The target is an MJ1316 RNA cyclic group end recognition domain-containing protein from Desulfobulbaceae, possibly just one domain of it.

Target sequence: MIPIHKLLSRIRWDPEFGGADFKIGYYDRIEDDIVIVPMKRLSLDPIDHFSFAVYDDSDGLQRVPLHRIRRVYRNDELIWERPR

The starting design is a 91-residue minibinder: GVEEAEKELERIKRKYRDKVESDENIEKLGRELEKFREKLLRLSLLSGGEDKKAYEKLMDVVDAAEDAIEIIKDLPGYKEEAKERLKELLQ

Modelled complex:
Amino acid sequence: MIPIHKLLSRIRWDPEFGGADFKIGYYDRIEDDIVIVPMKRLSLDPIDHFSFAVYDDSDGLQRVPLHRIRRVYRNDELIWERPR
Amino acid sequence: GVEEAEKELERIKRKYRDKVESDENIEKLGRELEKFREKLLRLSLLSGGEDKKAYEKLMDVVDAAEDAIEIIKDLPGYKEEAKERLKELLQ
């Protein structure tokens, strides 16, 4: 299984691979559970390789550490996970 | 048990906290963390309740450290930042 930073880079920069519908499952401390969101709701700052931002209609922008990403889905198929 | 796993993480932290400038020691740390994560996963899967949560919290620390190590290896422009992150995680 590849490092998460390599997967995110491939999604961003490889048009054939990245031209799909991606979802991210991350651990949300408030929900105490995995929350699944479409990749387009995420902001990956090019200069911050240790966290990402998630827009939440209720609470606005939340910053989440990269290590809390647990799953990545491509066209609803699980392609990456941290075993737990 | 959980106390033993917590002591193992502290042992790993102490062994490597002053060695993050060495690429050789970062690679050794990565291998130790990978083996330790496999143990934590096994313990977590055999556990429930508070013990399982405790193992998962330890896996979170390991995951953060491994992510930093992979950035050190793959992204030369971010190597110094990742080393600082790793040093913080080993405190």

At one end of the target's site lie P3, H5 and K6, beside a loop bearing I47, H49 and F50. The site continues past H67 and R70 to R82, P83 and R84, the positively charged tail of the chain. The binder runs its third helix along this surface, while its second helix meets the tail and its fourth meets F50.

Each step mutates the current lead, initially the starting design, and is compared with it. All structures, and all gains, losses and ties in binding, are estimated by computer rather than measured.

Step 1, D63E+L75T, makes predicted binding much weaker. In the binder, D63 of the third helix rests against target R82, and L75 in the following loop covers target H5 and H49. The variant has no reliable bound structure. Glutamate keeps the charge but extends it, while threonine offers the histidines less nonpolar surface, so either mutation could be responsible.

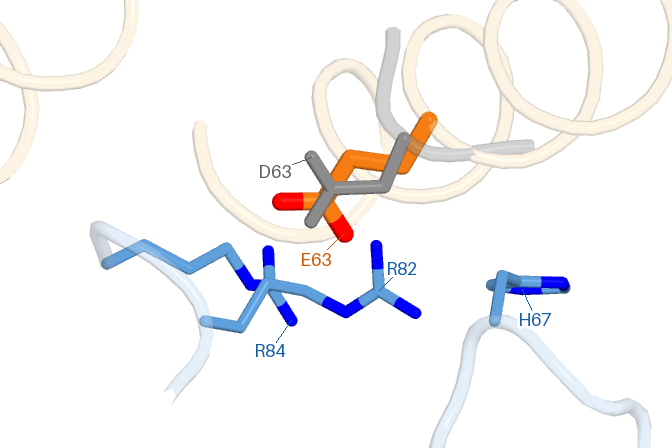
D63E beside target H67, R82 and R84, with the old side chain in gray, the new one in orange and target residues in blue. Here and below, any dashes link polar atoms that lie close in one sampled model; a bond that most other predictions lack is treated as absent in the text.

Step 2 is R37K, and predicted binding is weaker. From the second helix, binder R37 hydrogen bonds to the backbone of target P83, despite the like charge of target R84 nearby. With lysine, the complex cannot be modelled with confidence. Since the charge is preserved, arginine's longer reach or its flat guanidinium group probably matters here.

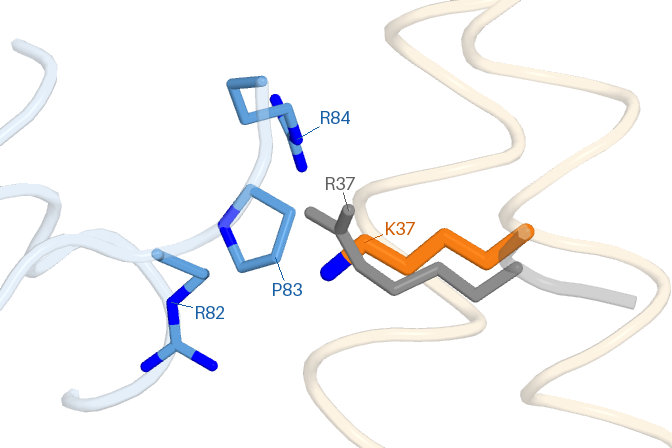
R37K with target R82, P83 and R84.

With L41M+A64I in step 3, predicted binding is far weaker. Binder L41, on the second helix, lies against target P83 and R84, and binder A64, on the third, touches target H67. The variant's placement is uncertain. Isoleucine may crowd a space that suits alanine, or flexible methionine may fit the tail poorly; the pair does not separate these possibilities.

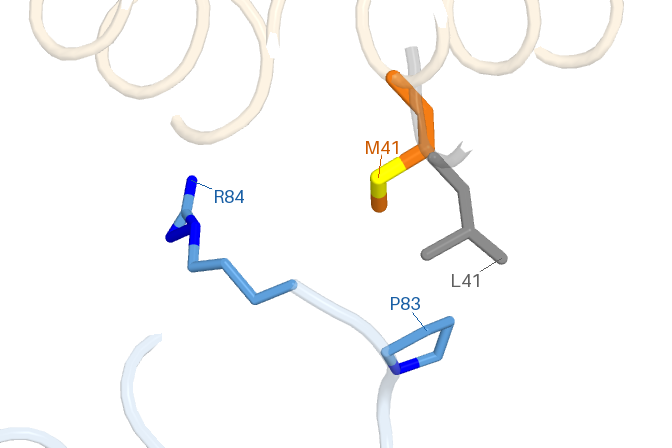
L41M next to target P83 and R84.

Step 4 introduces E81L+R85E and leaves predicted binding about the same. Both positions are on the binder's fourth helix and initially touch target F50. Leucine keeps that contact at 81, whereas glutamate at 85 has no lasting contact with the target. The two effects may cancel, or this edge of the interface may simply be tolerant. Neither mutation is kept.

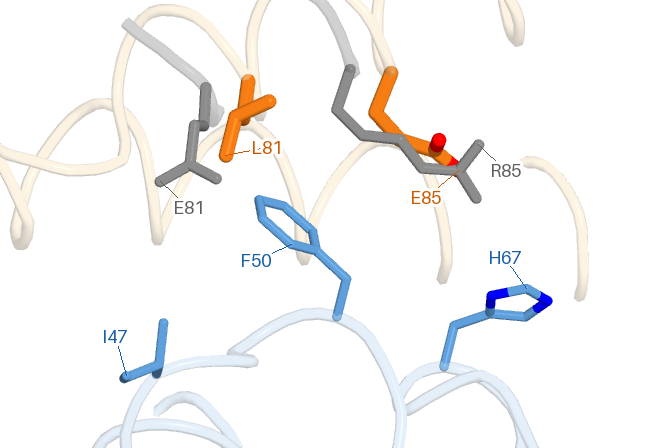
E81L+R85E near target I47, F50 and H67.

In step 5, R37P gives much weaker predicted binding. The arginine's hydrogen bond to the target P83 backbone is impossible for proline, and no dependable complex emerges. Like lysine, proline lacks the guanidinium group. It also disrupts helical hydrogen bonding, which may explain why it fares worse.

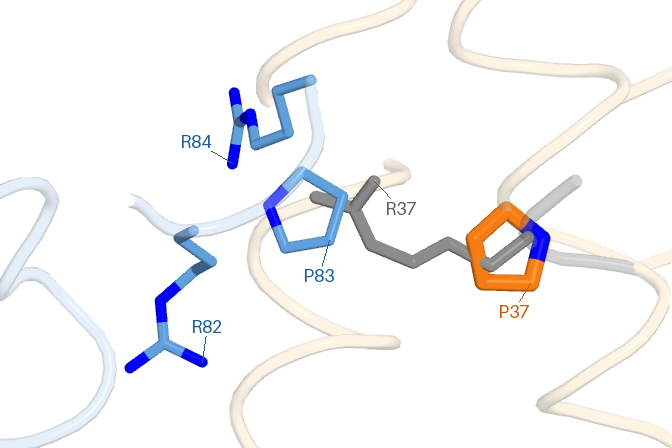
R37P with target R82, P83 and R84.

Predicted binding for L45P+A64V, step 6, is much weaker. Binder L45 only grazes target R84, A64 sits against target H67, and the variant finds no convincing position on the target. Proline could distort the second helix, and valine could crowd the histidine. Both enlargements of A64 have thus fared poorly, but each comes with another mutation, so the need for a small residue remains an inference.

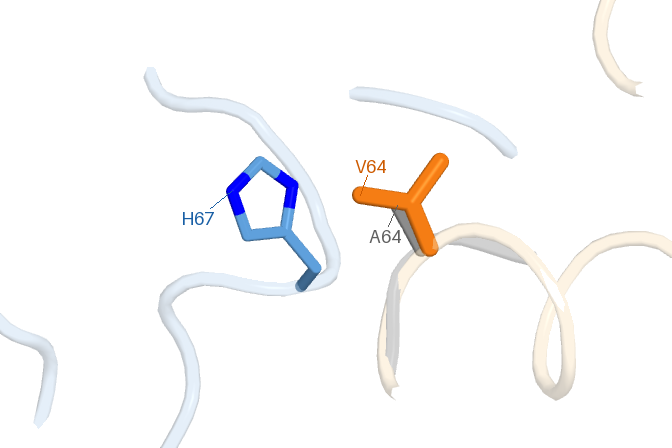
A64V facing target H67.

Step 7, L41V, has essentially no effect on predicted binding. Where leucine touches both target P83 and R84, the shorter valine reaches only R84, and binder R37 now settles against P83. The neighbor may be making up for the lost surface. The current lead retains L41.

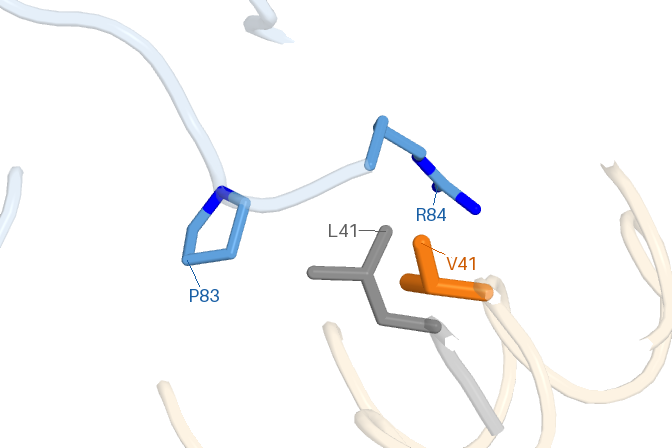
L41V alongside target P83 and R84.

The mutation in step 8 is D60M, which makes predicted binding far weaker. Binder D60, on the third helix, forms a salt bridge with target R84. Uncharged methionine cannot replace that pairing, and the binding mode becomes uncertain. As a single mutation, this is good evidence that the aspartate suits this arginine-rich patch.

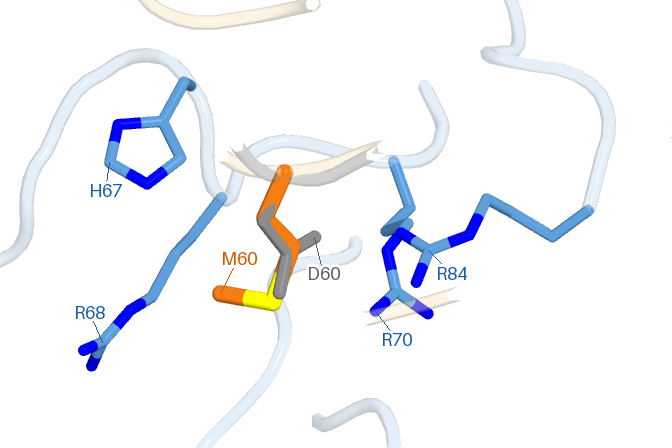
D60M, laid onto the earlier design's pose, with target H67, R68, R70 and R84.

Step 9 combines E56D+A68I, and predicted binding is stronger. Both sit on the third helix. Binder E56 lies against target R84 and has a backbone hydrogen bond with it, whereas D56 only brushes it. Position 68 makes no consistent target contact as either alanine or isoleucine, and binder R37 loses its hydrogen bond to target P83. These contacts do not explain the gain, and neither mutation can be credited alone. The pair is carried forward in the new lead.

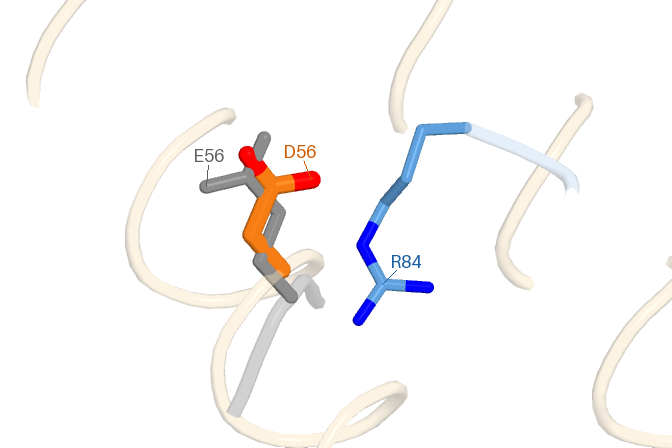
E56D beside target R84.

S44K, in step 10, makes predicted binding stronger. Serine at this second-helix position has no regular contact with the target, while the longer lysine just reaches target R84. A positive residue next to an arginine seems unfavorable, but lysine might be attracted to the free carboxylate that ends the target chain, or might stabilize the binder's helix better than serine. So faint a contact cannot settle the matter. K44 joins the current lead.

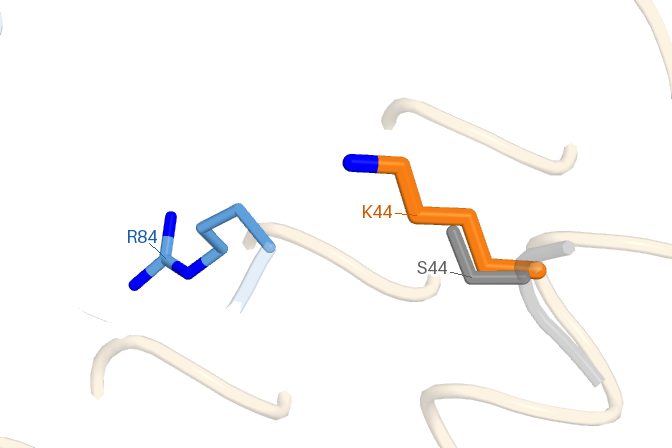
S44K near target R84.

Step 11 tests D63N, with much weaker predicted binding as the result. In the current lead, binder D63 rests against target R82 and also forms a salt bridge with R84. Asparagine is nearly the same size and shape, yet the variant has no trustworthy bound structure. This points to the negative charge as important, although the glutamate in step 1 leaves open whether any acid would serve.

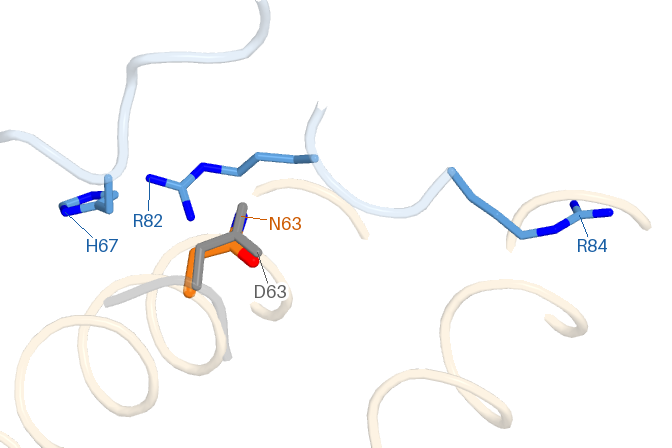
D63N among target H67, R82 and R84.

For D74Y in step 12, predicted binding is far weaker. At the end of the third helix, binder D74 touches target H5 and K6, hydrogen bonding to the histidine and forming a salt bridge with the lysine. Tyrosine only leans against K6. The likely lesson is that a large aromatic surface cannot substitute for a compact carboxylate serving two polar partners.

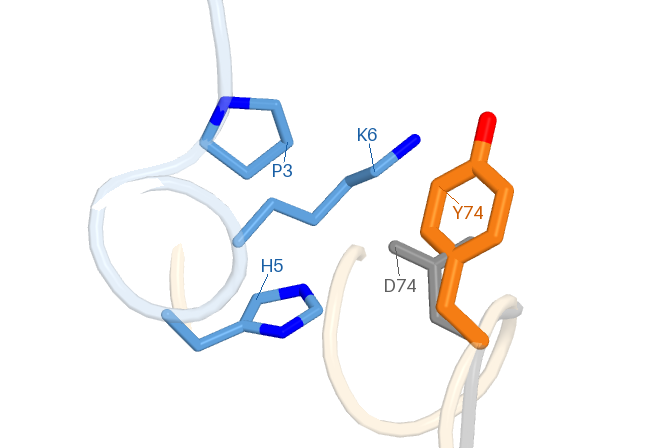
D74Y with target P3, H5 and K6.

Step 13, R37E+E81K, yields much weaker predicted binding. In the current lead, binder R37 lies on target P83, close to the like charge of R84, and binder E81 touches target F50. After both charges are reversed, the complex is no longer placed reliably. Glutamate at 37 might look like a cure for the repulsion, but every variant lacking this arginine has fared worse than its parent. Lysine at 81 may contribute too, as it adds positive charge near an already basic site.

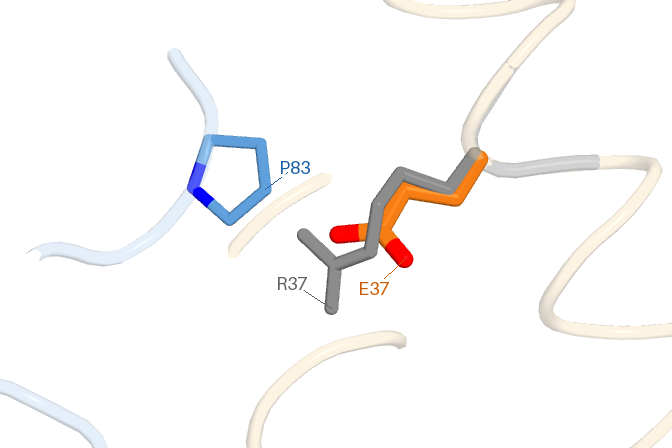
R37E, laid onto the earlier design's pose, next to target P83.

Under D60F+Y78V, step 14, predicted binding is weaker. Binder D60 now has salt bridges to both target R70 and R84, and phenylalanine trades them for contact with target Y27. In the binder's loop, Y78 covers target I47 and H49, while valine reaches only H49. Either loss could matter. The aromatic contact might soften the cost of removing the acid compared with D60M, though the two variants differ elsewhere as well.

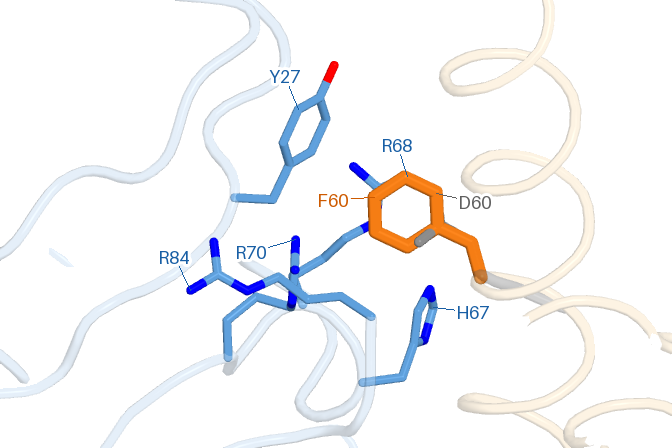
D60F with target Y27, H67, R68, R70 and R84.

Step 15 brings M59L+E70N and stronger predicted binding. Both third-helix positions keep their partners: leucine at 59 lies against target R84, and asparagine at 70 against target P3. Elsewhere in the binder, R37 regains its hydrogen bond to the P83 backbone and is no longer close to the charge of R84. K44 gains a hydrogen bond to the R84 backbone, while coming near that residue's like charge. The tail may be better seated, but which mutation is responsible is unresolved. Both enter the current lead.

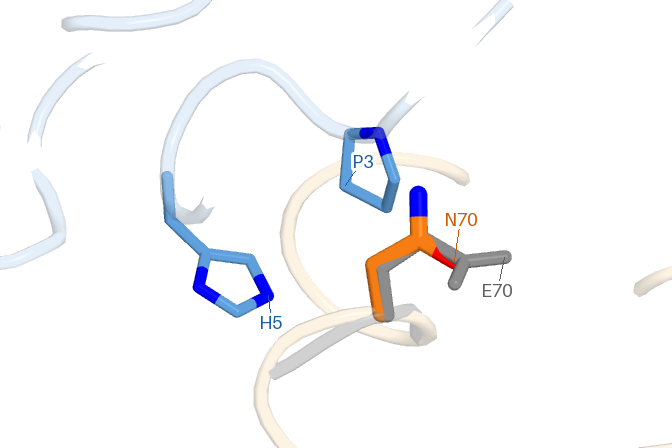
E70N beside target P3 and H5.

In step 16, D63Y+N70G makes predicted binding much weaker. Tyrosine at 63 touches target R70 and R82 and hydrogen bonds to the P83 backbone, but the aspartate's salt bridge with R84 is gone. Glycine at 70 gives up target P3 and scarcely reaches H5. Binder D60 gains a hydrogen bond to target H67 and a salt bridge with R68, while binder R37 loses its hold on P83 and D56 its backbone hydrogen bond with R84. The new contacts apparently cannot repay the losses around the tail, and glycine may also loosen the helix.

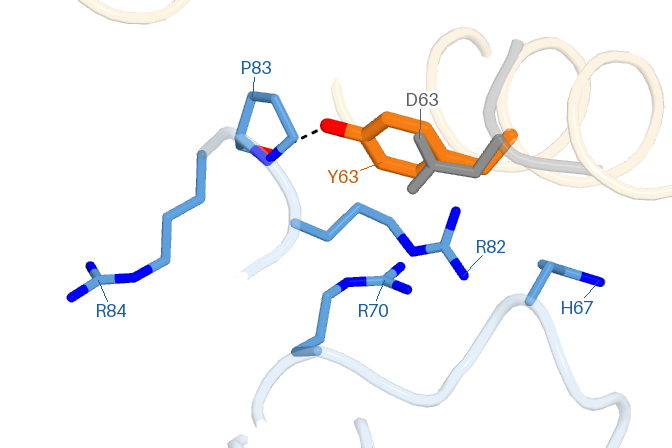
D63Y amid target H67, R70, R82, P83 and R84.

Step 17 is L59D+E81Y, for which predicted binding is far weaker. Binder L59 lies against target R84 and binder E81 against target F50, and the variant's bound arrangement is unclear. An acid near arginine and a ring near phenylalanine both sound attractive. However, aspartate removes nonpolar surface and adds charge beside binder D56, D60 and D63, while tyrosine may be too bulky. Either could account for the result.

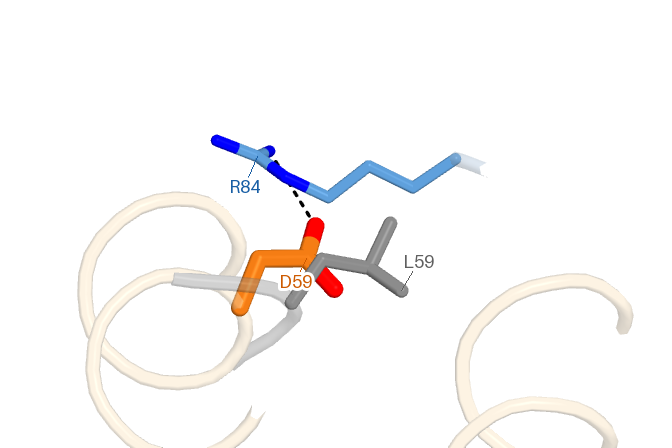
L59D next to target R84.

The best design overall is the lead from step 15, carrying S44K+E56D+M59L+A68I+E70N. Its predicted binding is much stronger than that of the starting design, and its interface is modelled with confidence.

Final sequence: GVEEAEKELERIKRKYRDKVESDENIEKLGRELEKFREKLLRLKLLSGGEDKKAYDKLLDVVDAAEDIINIIKDLPGYKEEAKERLKELLQ

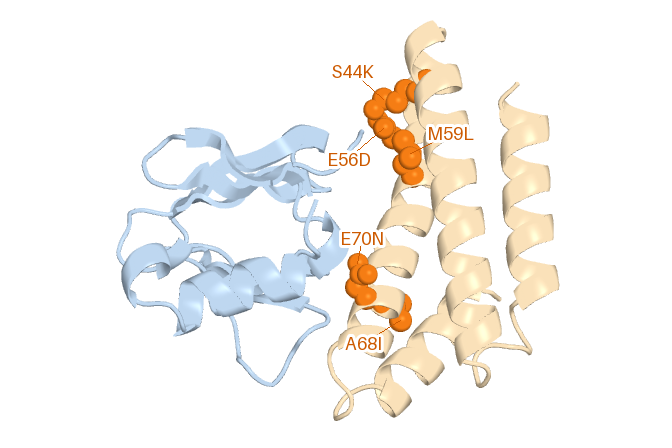
The whole final complex, with the target in pale blue, the binder in pale orange and side chains that differ from the start as orange spheres.

For this target, the predictions favor a binder that surrounds the basic tail with acids. In the final model, binder D56, D60 and D63 all form salt bridges with target R84, D60 also pairs with target R70, and binder D67 pairs with target R82. Single mutations support D60 and D63 most directly. Nonpolar side chains at binder positions 41 and 59 lie against the tail, with valine tolerated at 41. Arginine at 37 and lysine at 44 hydrogen bond to its backbone, so a nearby like charge is not in itself a reason to remove a residue. Binder K53 also pairs with target D32, though no step tests it.

At the other end, the predictions favor aspartate at binder position 74, serving target H5 and K6. Binder I71, L75 and Y78 supply nonpolar and aromatic surface to the patch formed by target H5, I47, H49 and F50, while positions 81 and 85 appear to allow some variation. The changes to avoid are removing the acids at 60, 63 or 74 and replacing R37. Less certainly, because the evidence comes from paired mutations, the predictions also argue against enlarging A64 opposite target H67, shrinking L75 or Y78, making position 59 acidic, and adding further proline or glycine substitutions to the contacting helices.